# Shaping a nanobody against a SPOR domain

The target is a SPOR domain-containing protein from Halomonas.

Target sequence: GRPAEGRPIYLQIAALGSAESAQALKARLQAELSHPVRVEAATGMHRVQVGPLAHAGQVDPVRDELRRAGFDQAFIVNGAP

Starting nanobody, numbered sequentially like the target: QVQLQESGGGLVQAGGSLRLSCAASGSTSGIVTMGWYRQAPGKQRELLASIFSGGRTNYADSVKDRFTISRDNAKNTVYLQINSLKPEDTAVYYCNSLDLGPGPLGDMYWGQGTQVTVSS

This is the structural model for those sequences.
Amino acid sequence: GRPAEGRPIYLQIAALGSAESAQALKARLQAELSHPVRVEAATGMHRVQVGPLAHAGQVDPVRDELRRAGFDQAFIVNGAP
Amino acid sequence: QVQLQESGGGLVQAGGSLRLSCAASGSTSGIVTMGWYRQAPGKQRELLASIFSGGRTNYADSVKDRFTISRDNAKNTVYLQINSLKPEDTAVYYCNSLDLGPGPLGDMYWGQGTQVTVSS
Repeated sequence: GRPAEGRPIYLQIAALGSAESAQALKARLQAELSHPVRVEAATGMHRVQVGPLAHAGQVDPVRDELRRAGFDQAFIVNGAP
Repeated sequence: QVQLQESGGGLVQAGGSLRLSCAASGSTSGIVTMGWYRQAPGKQRELLASIFSGGRTNYADSVKDRFTISRDNAKNTVYLQINSLKPEDTAVYYCNSLDLGPGPLGDMYWGQGTQVTVSS
């Protein structure tokens, strides 16, 4: 269902300088995560994000998944690109 | 500023084994994942195995029962043990690292590749 506050939650994992590197990270991380990984492109920047998370209660479990893979710097971004 | 050097390739008979090595040097503290790819003539490059800095590993279905990726953090070196080799494993094998570095954007680095040739 929808989050009670209305906007989907994403965690940004990394920003990469090329589409190739972002797609490589997405492909490798998808096996480690229980939520979809996406790449959001902007000029010169490719953001690797996990989500949508239905509500804030899902954030800590996903941070734990990321930390086990070696990513401890992920931060919340709200659903707009 | 990561440099990768592969070694351990060569000619081997079918059924044999090789251990490929990939030594990383330079600014390696930002590396979050390393992986092994191969590319046979006329085919697309394919990801075979990856390892995260946290130790988790992943494998392509085509090789999961024969290949093992491992890491020696003290040497900044990743290994690919390739067993029960078949002629169809003949390819150039590439090491790859993905680095998030201290800068604002991360990037990928590739080695030059090491040839593995499996004779029947």

All structures and binding outcomes here are computed predictions, not measurements.

## Round 1: Met108→Phe

Met108→Phe, in the binder's CDR3, lowers predicted affinity. Methionine rests against the target's Glu20 and Ser21, while the ring leaves Glu20 and covers Ser21, Ala24, Leu25 and Arg28 along a helix. Broader contact does not pay off here, so the starting design remains the parent.

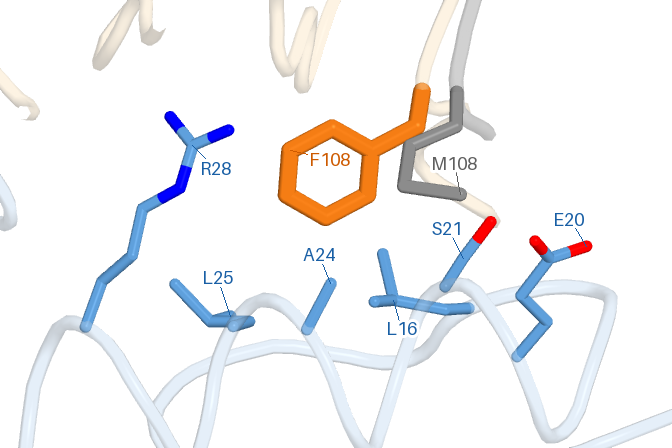
Met108→Phe near target Ser21, Ala24 and Arg28, with the old side chain gray, the new one orange and target residues blue. Dashes in these pictures mark polar contacts in a single prediction; the discussion ignores those that don't recur across predictions.

## Round 2: Met108→Leu

Met108→Leu is computed to be unfavorable. Leucine keeps methionine's contacts with target Glu20 and Ser21 and adds Ala24. The contacts do not explain the loss, though flexible methionine may settle more easily on this surface.

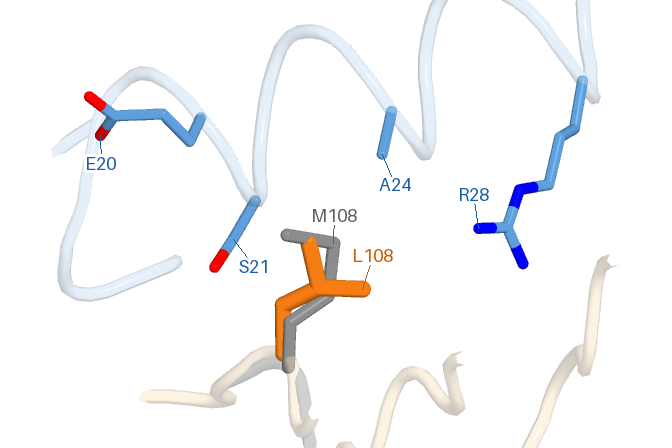
Met108→Leu beside target Glu20, Ser21 and Ala24.

## Round 3: Gly54→Asn

With Gly54→Asn in CDR2, predicted affinity is lower. Glycine only grazes target Arg68, Ala69 and Gly70. Asparagine hydrogen-bonds to the Arg68 backbone, and binder Arg56 no longer sits near that like charge. Both look helpful, so the cost may lie in giving up glycine's backbone freedom.

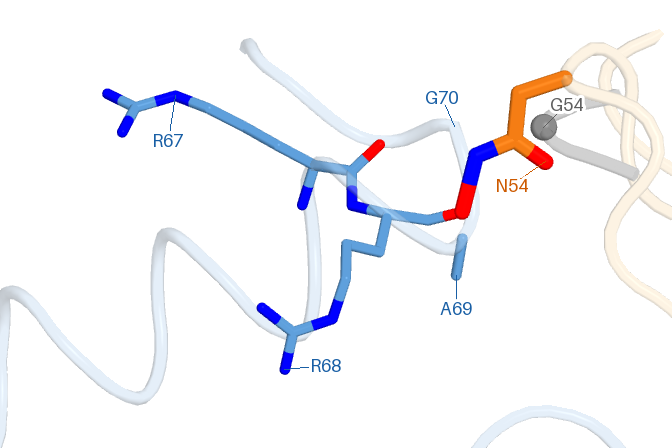
Gly54→Asn near target Arg68, Ala69 and Gly70.

## Round 4: Asp99→Ser + Met108→Phe

The CDR3 pair Asp99→Ser + Met108→Phe comes out unfavorable in the prediction. Neither residue at binder position 99 makes lasting contact with the target, and Phe108 trades target Glu20 for Ala24 while keeping Ser21. Removing the charge at 99 does not rescue the ring.

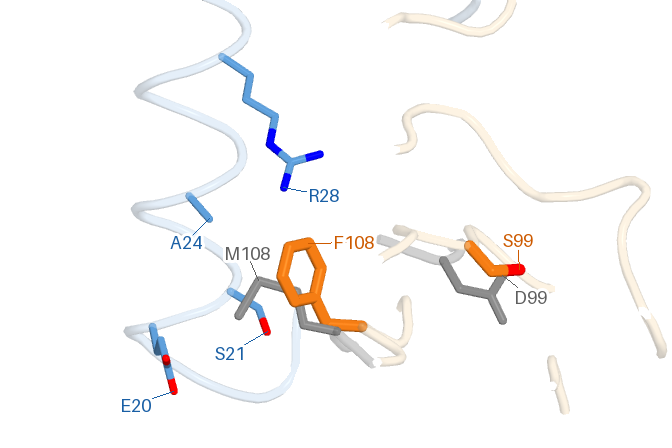
Asp99→Ser + Met108→Phe, with target Glu20, Ser21, Ala24 and Arg28.

## Round 5: Gly106→Asp

Predicted affinity drops with Gly106→Asp. This CDR3 glycine forms backbone hydrogen bonds with target Ala15 and Gly17, and aspartate holds no stable contact in their place. The loop rearranges: binder Asp107 engages target Leu16 and Gly17, but binder Leu98 and Leu105 both lose Leu16. Glycine probably lets the two backbones approach closely.

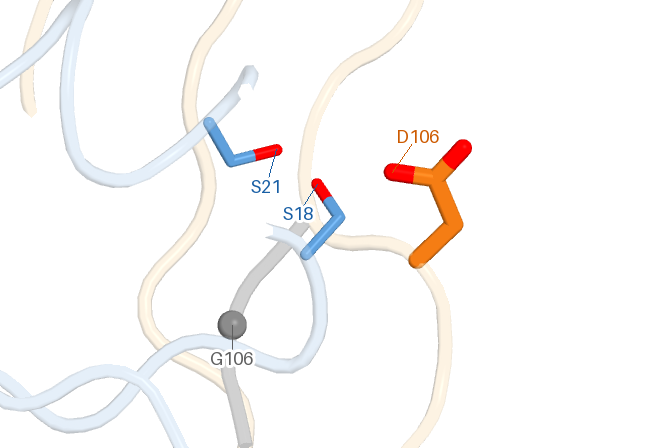
Gly106→Asp near target Ser18 and Ser21, with the old binder overlaid on the new pose.

## Round 6: Ser53→Thr + Leu100→Tyr

Ser53→Thr + Leu100→Tyr is computed to be strongly unfavorable. In the parent, CDR2's Ser53 brushes target Ala69 and Gly70, and CDR3's Leu100 nestles against Ala14 and Phe71. The variant cannot be placed reliably on the target. Tyrosine may be too bulky for that nonpolar patch, but either replacement could be responsible.

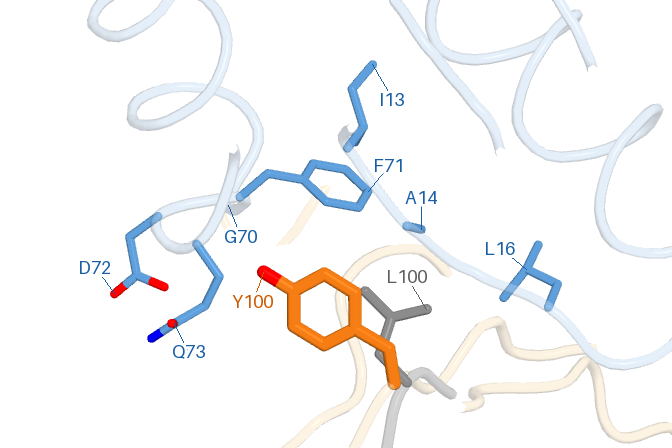
The Leu100→Tyr replacement near target Ala14 and Phe71.

## Round 7: Leu105→Arg

Leu105→Arg sends predicted affinity far lower. The CDR3 leucine lies across target Ala15, Leu16, Gly17 and Met45, and with arginine there is no trustworthy model of the complex. This largely nonpolar surface probably offers little to offset burying a charge.

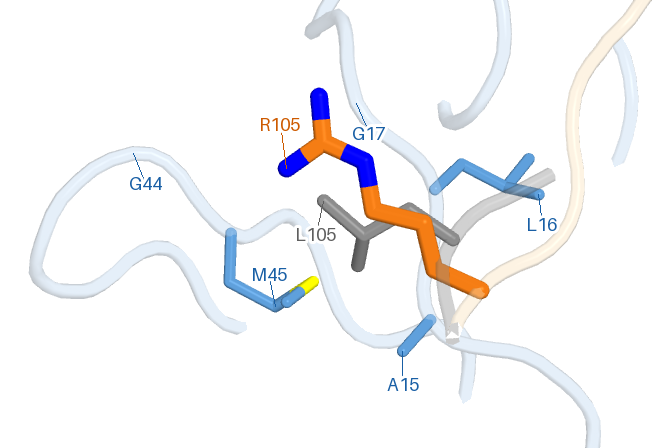
Leu105→Arg near target Ala15, Leu16, Gly17 and Met45.

## Round 8: Arg56→Ser

Predicted affinity is higher with Arg56→Ser, which becomes the parent. The CDR2 arginine forms a salt bridge with target Glu32 but also sits near the positive Arg68. Serine reaches Glu32 with a hydrogen bond instead. Shedding bulk and charge repulsion seems to be worth more than the salt bridge.

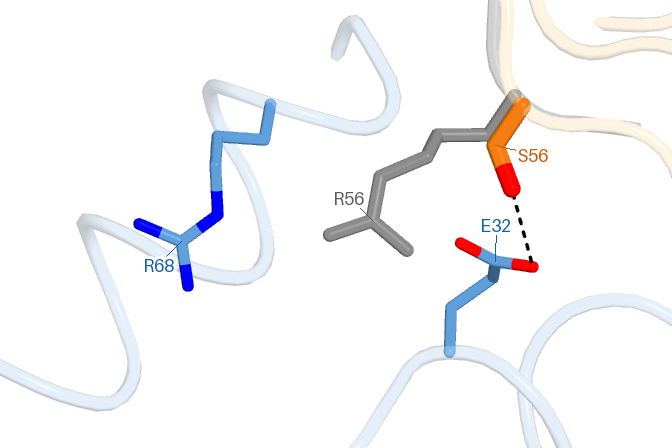
Arg56→Ser with target Glu32 and Arg68.

## Round 9: Ser56→Ala + Asp107→Glu

Ser56→Ala + Asp107→Glu leaves predicted affinity about the same, and the parent stays. Alanine touches target Glu32 without serine's hydrogen bond. In CDR3, Asp107 skims target Leu16, Ser18 and Ser21, whereas glutamate skims only Leu16. Unless the replacements offset each other, smallness matters more at 56 than the hydroxyl does.

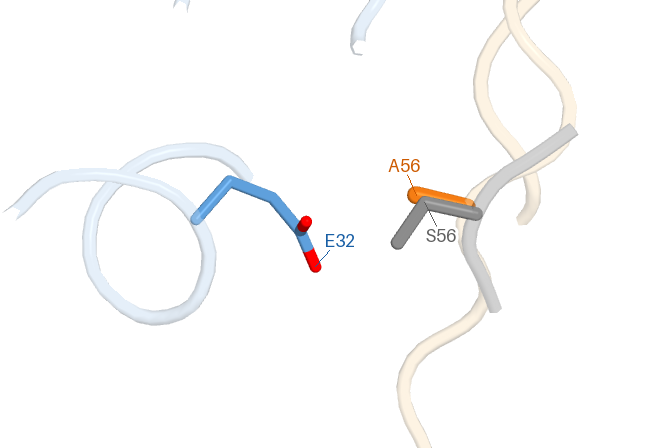
The Ser56→Ala replacement beside target Glu32.

## Round 10: Ser50→Gln + Met108→Ser

For Ser50→Gln + Met108→Ser, predicted affinity is much lower. The parent's Ser50, in CDR2, sits against target Arg28, and its Met108 against Glu20 and Ser21. No dependable pose emerges for the variant. Glutamine could crowd Arg28, or serine could leave the helix uncovered, and this round cannot separate the two.

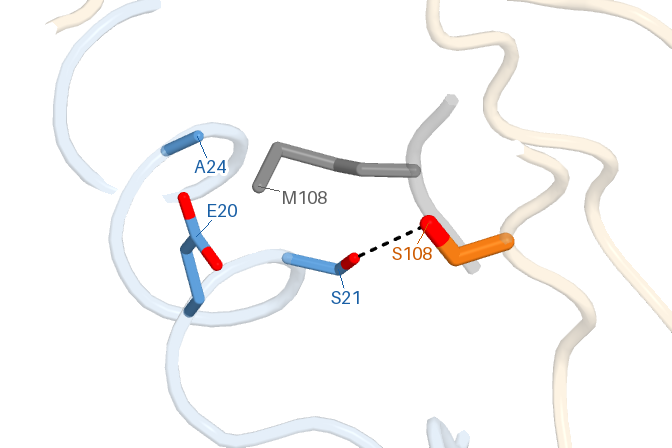
The Met108→Ser replacement near target Glu20, Ser21 and Ala24.

## Round 11: Ser56→His

Ser56→His is computed to be unfavorable. Histidine keeps the hydrogen bond to target Glu32 and presses against both Glu32 and Arg68. Like arginine, it brings a large side chain close to Arg68, which suggests this spot prefers a small one.

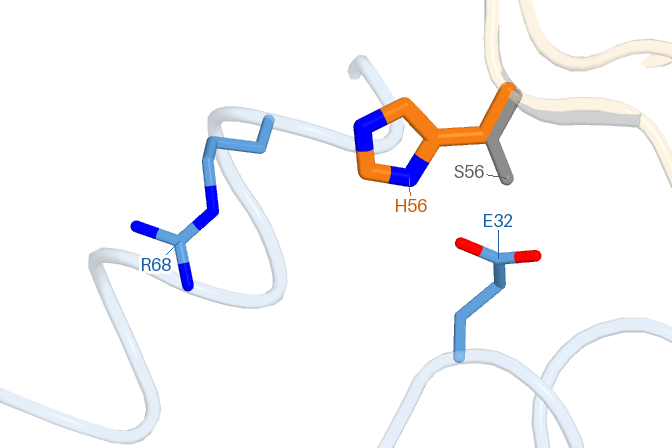
Ser56→His with target Glu32 and Arg68.

## Round 12: Phe52→Leu

Phe52→Leu raises predicted affinity and is carried forward. The CDR2 ring spans target Arg28, Leu29, Glu32, Ala69 and Phe71. Leucine touches just Arg28 and Glu32, and binder Asn58 loses its hydrogen bond to Glu32. Lost contacts cannot explain a gain, but a smaller hydrophobic residue may fit between the target's helices with less strain.

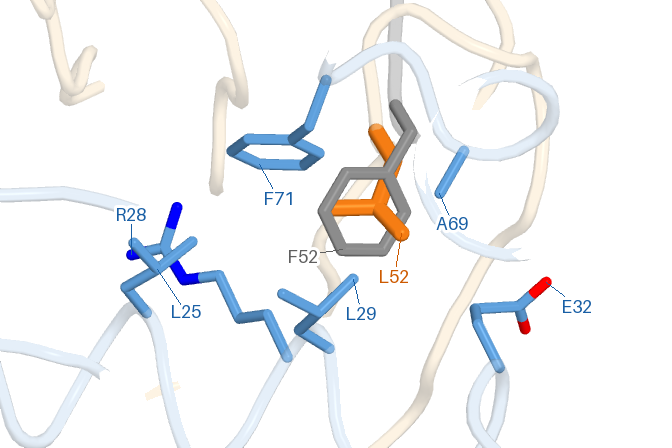
Phe52→Leu among target Arg28, Leu29, Glu32, Ala69 and Phe71.

## Round 13: Pro104→Leu + Met108→Phe

Pro104→Leu + Met108→Phe is computed to be favorable, and both replacements enter the parent. Proline, in CDR3, hardly reaches target Ala15. Leucine lies against Ile13, Gln73 and Phe75 and forms a backbone hydrogen bond with Ala15, plausibly helped by the amide hydrogen that proline lacks.

Phe108 leaves target Glu20 and covers Ser21, Ala24 and Arg28. Meanwhile, binder Leu105 lets go of Leu16 and Gly17, and binder Leu98 of Ser21. Phe108 was unfavorable earlier, which makes Leu104 a tempting explanation, but the parent has changed since then and Leu104 is not tested alone.

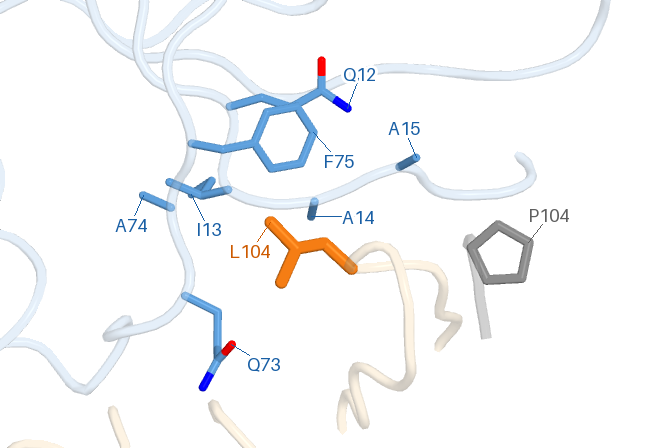
The Pro104→Leu replacement near target Ile13, Ala15, Gln73 and Phe75, with the old binder overlaid on the new pose.

## Round 14: Gly54→His

Gly54→His gives lower predicted affinity. In this parent, glycine makes a backbone hydrogen bond with target Ala69. Histidine leans on Arg68 and Ala69 instead, while binder Ser53 loses its bond to the Gly70 backbone and binder Ser56 its packing against Glu32. Together with asparagine's result, this suggests the loop sits best without a side chain here.

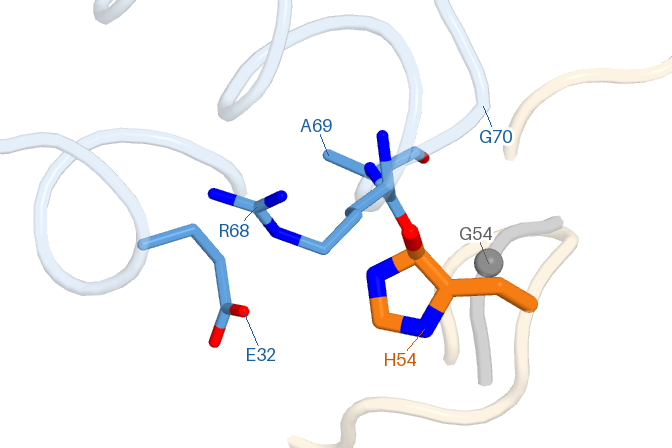
Gly54→His near target Arg68, Ala69 and Gly70.

## Round 15: Leu52→Phe + Asp107→Glu

Predicted affinity falls steeply with Leu52→Phe + Asp107→Glu. Leucine, now against target Leu29 and Glu32, gives way to a ring that also reaches Arg28, Ala69 and Phe71. Asp107 has come to hydrogen-bond with target Ser21, whereas glutamate only grazes Leu16.

Binder Leu47 gains contact with Arg28, but binder Ser53 loses its bond to Gly70, Ser56 its packing on Glu32 and Leu98 its contact with Leu16. The result fits round 12's preference for leucine, though the lost Ser21 bond may contribute too.

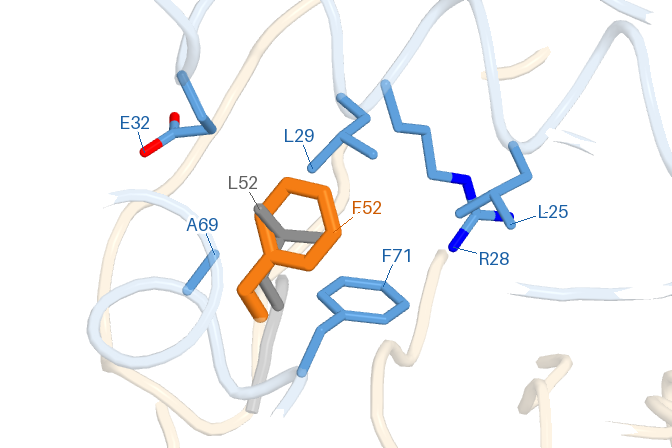
The Leu52→Phe replacement among target Arg28, Leu29, Glu32, Ala69 and Phe71.

## Round 16: Ser53→Phe

Ser53→Phe makes little difference to predicted affinity and is not kept. Serine's hydrogen bond to the target's Gly70 backbone gives way to glancing contact with Ala69 and Gly70, while binder Leu52 picks up Arg28. The serine bond appears dispensable, or the new contact makes up for it.

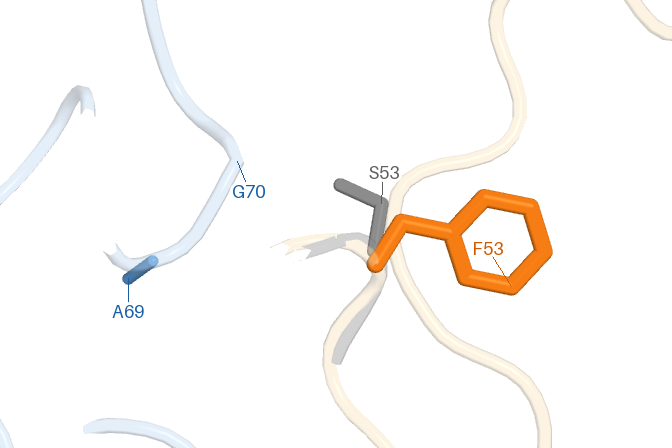
Ser53→Phe beside target Ala69 and Gly70.

## The resulting design

The best design comes from round 13 and carries Phe52→Leu + Arg56→Ser + Pro104→Leu + Met108→Phe. Its predicted affinity is far higher than the starting design's, and its interface is modelled with confidence.

Final sequence: QVQLQESGGGLVQAGGSLRLSCAASGSTSGIVTMGWYRQAPGKQRELLASILSGGSTNYADSVKDRFTISRDNAKNTVYLQINSLKPEDTAVYYCNSLDLGPGLLGDFYWGQGTQVTVSS

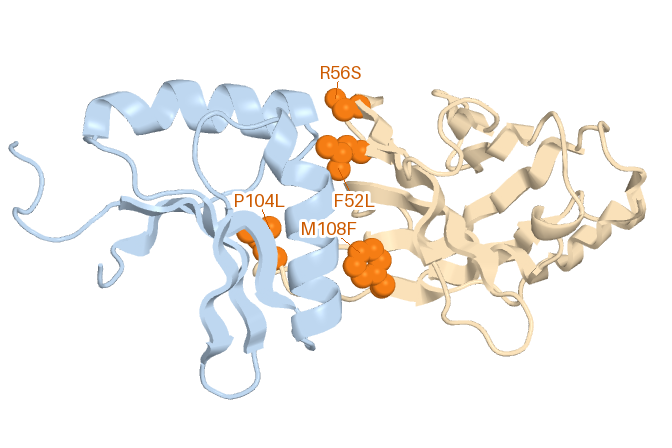
The final complex, with the target pale blue, the binder pale orange and the side chains that differ from the start as orange spheres.

## What this target wants

The predictions favor a polar cradle for the target's Arg28. Binder Thr33, Tyr37 and Asn96 hydrogen-bond to it, Asn58 bonds to its backbone, and Ser50 and Phe108 flank it. Of these, only positions 50 and 108 were varied.

In the binder's CDR2, they favor compact residues: leucine at 52 against target Leu29 and Glu32, glycine at 54 for backbone contact with Ala69, and a small residue such as serine at 56 beside Glu32. Position 53 tolerates an aromatic ring.

Elsewhere, they favor hydrophobic cover and backbone pairing. Binder Leu98 meets target Leu16 and Leu25, and binder Val32 and Leu100 meet Phe71. Binder Leu104 covers Ile13 and Phe75 and, like Gly106, bonds to the backbone of target Ala15. Binder Asp107 adds a hydrogen bond to Ser21, while Phe108 is favored only in the design that also has Leu104.

The replacements to avoid, on these predictions, are side chains at 54 or 106, bulk at 52 or 56, and arginine at 105. Extra contacts alone are a poor guide, since several variants touch more of the target yet have lower predicted affinity.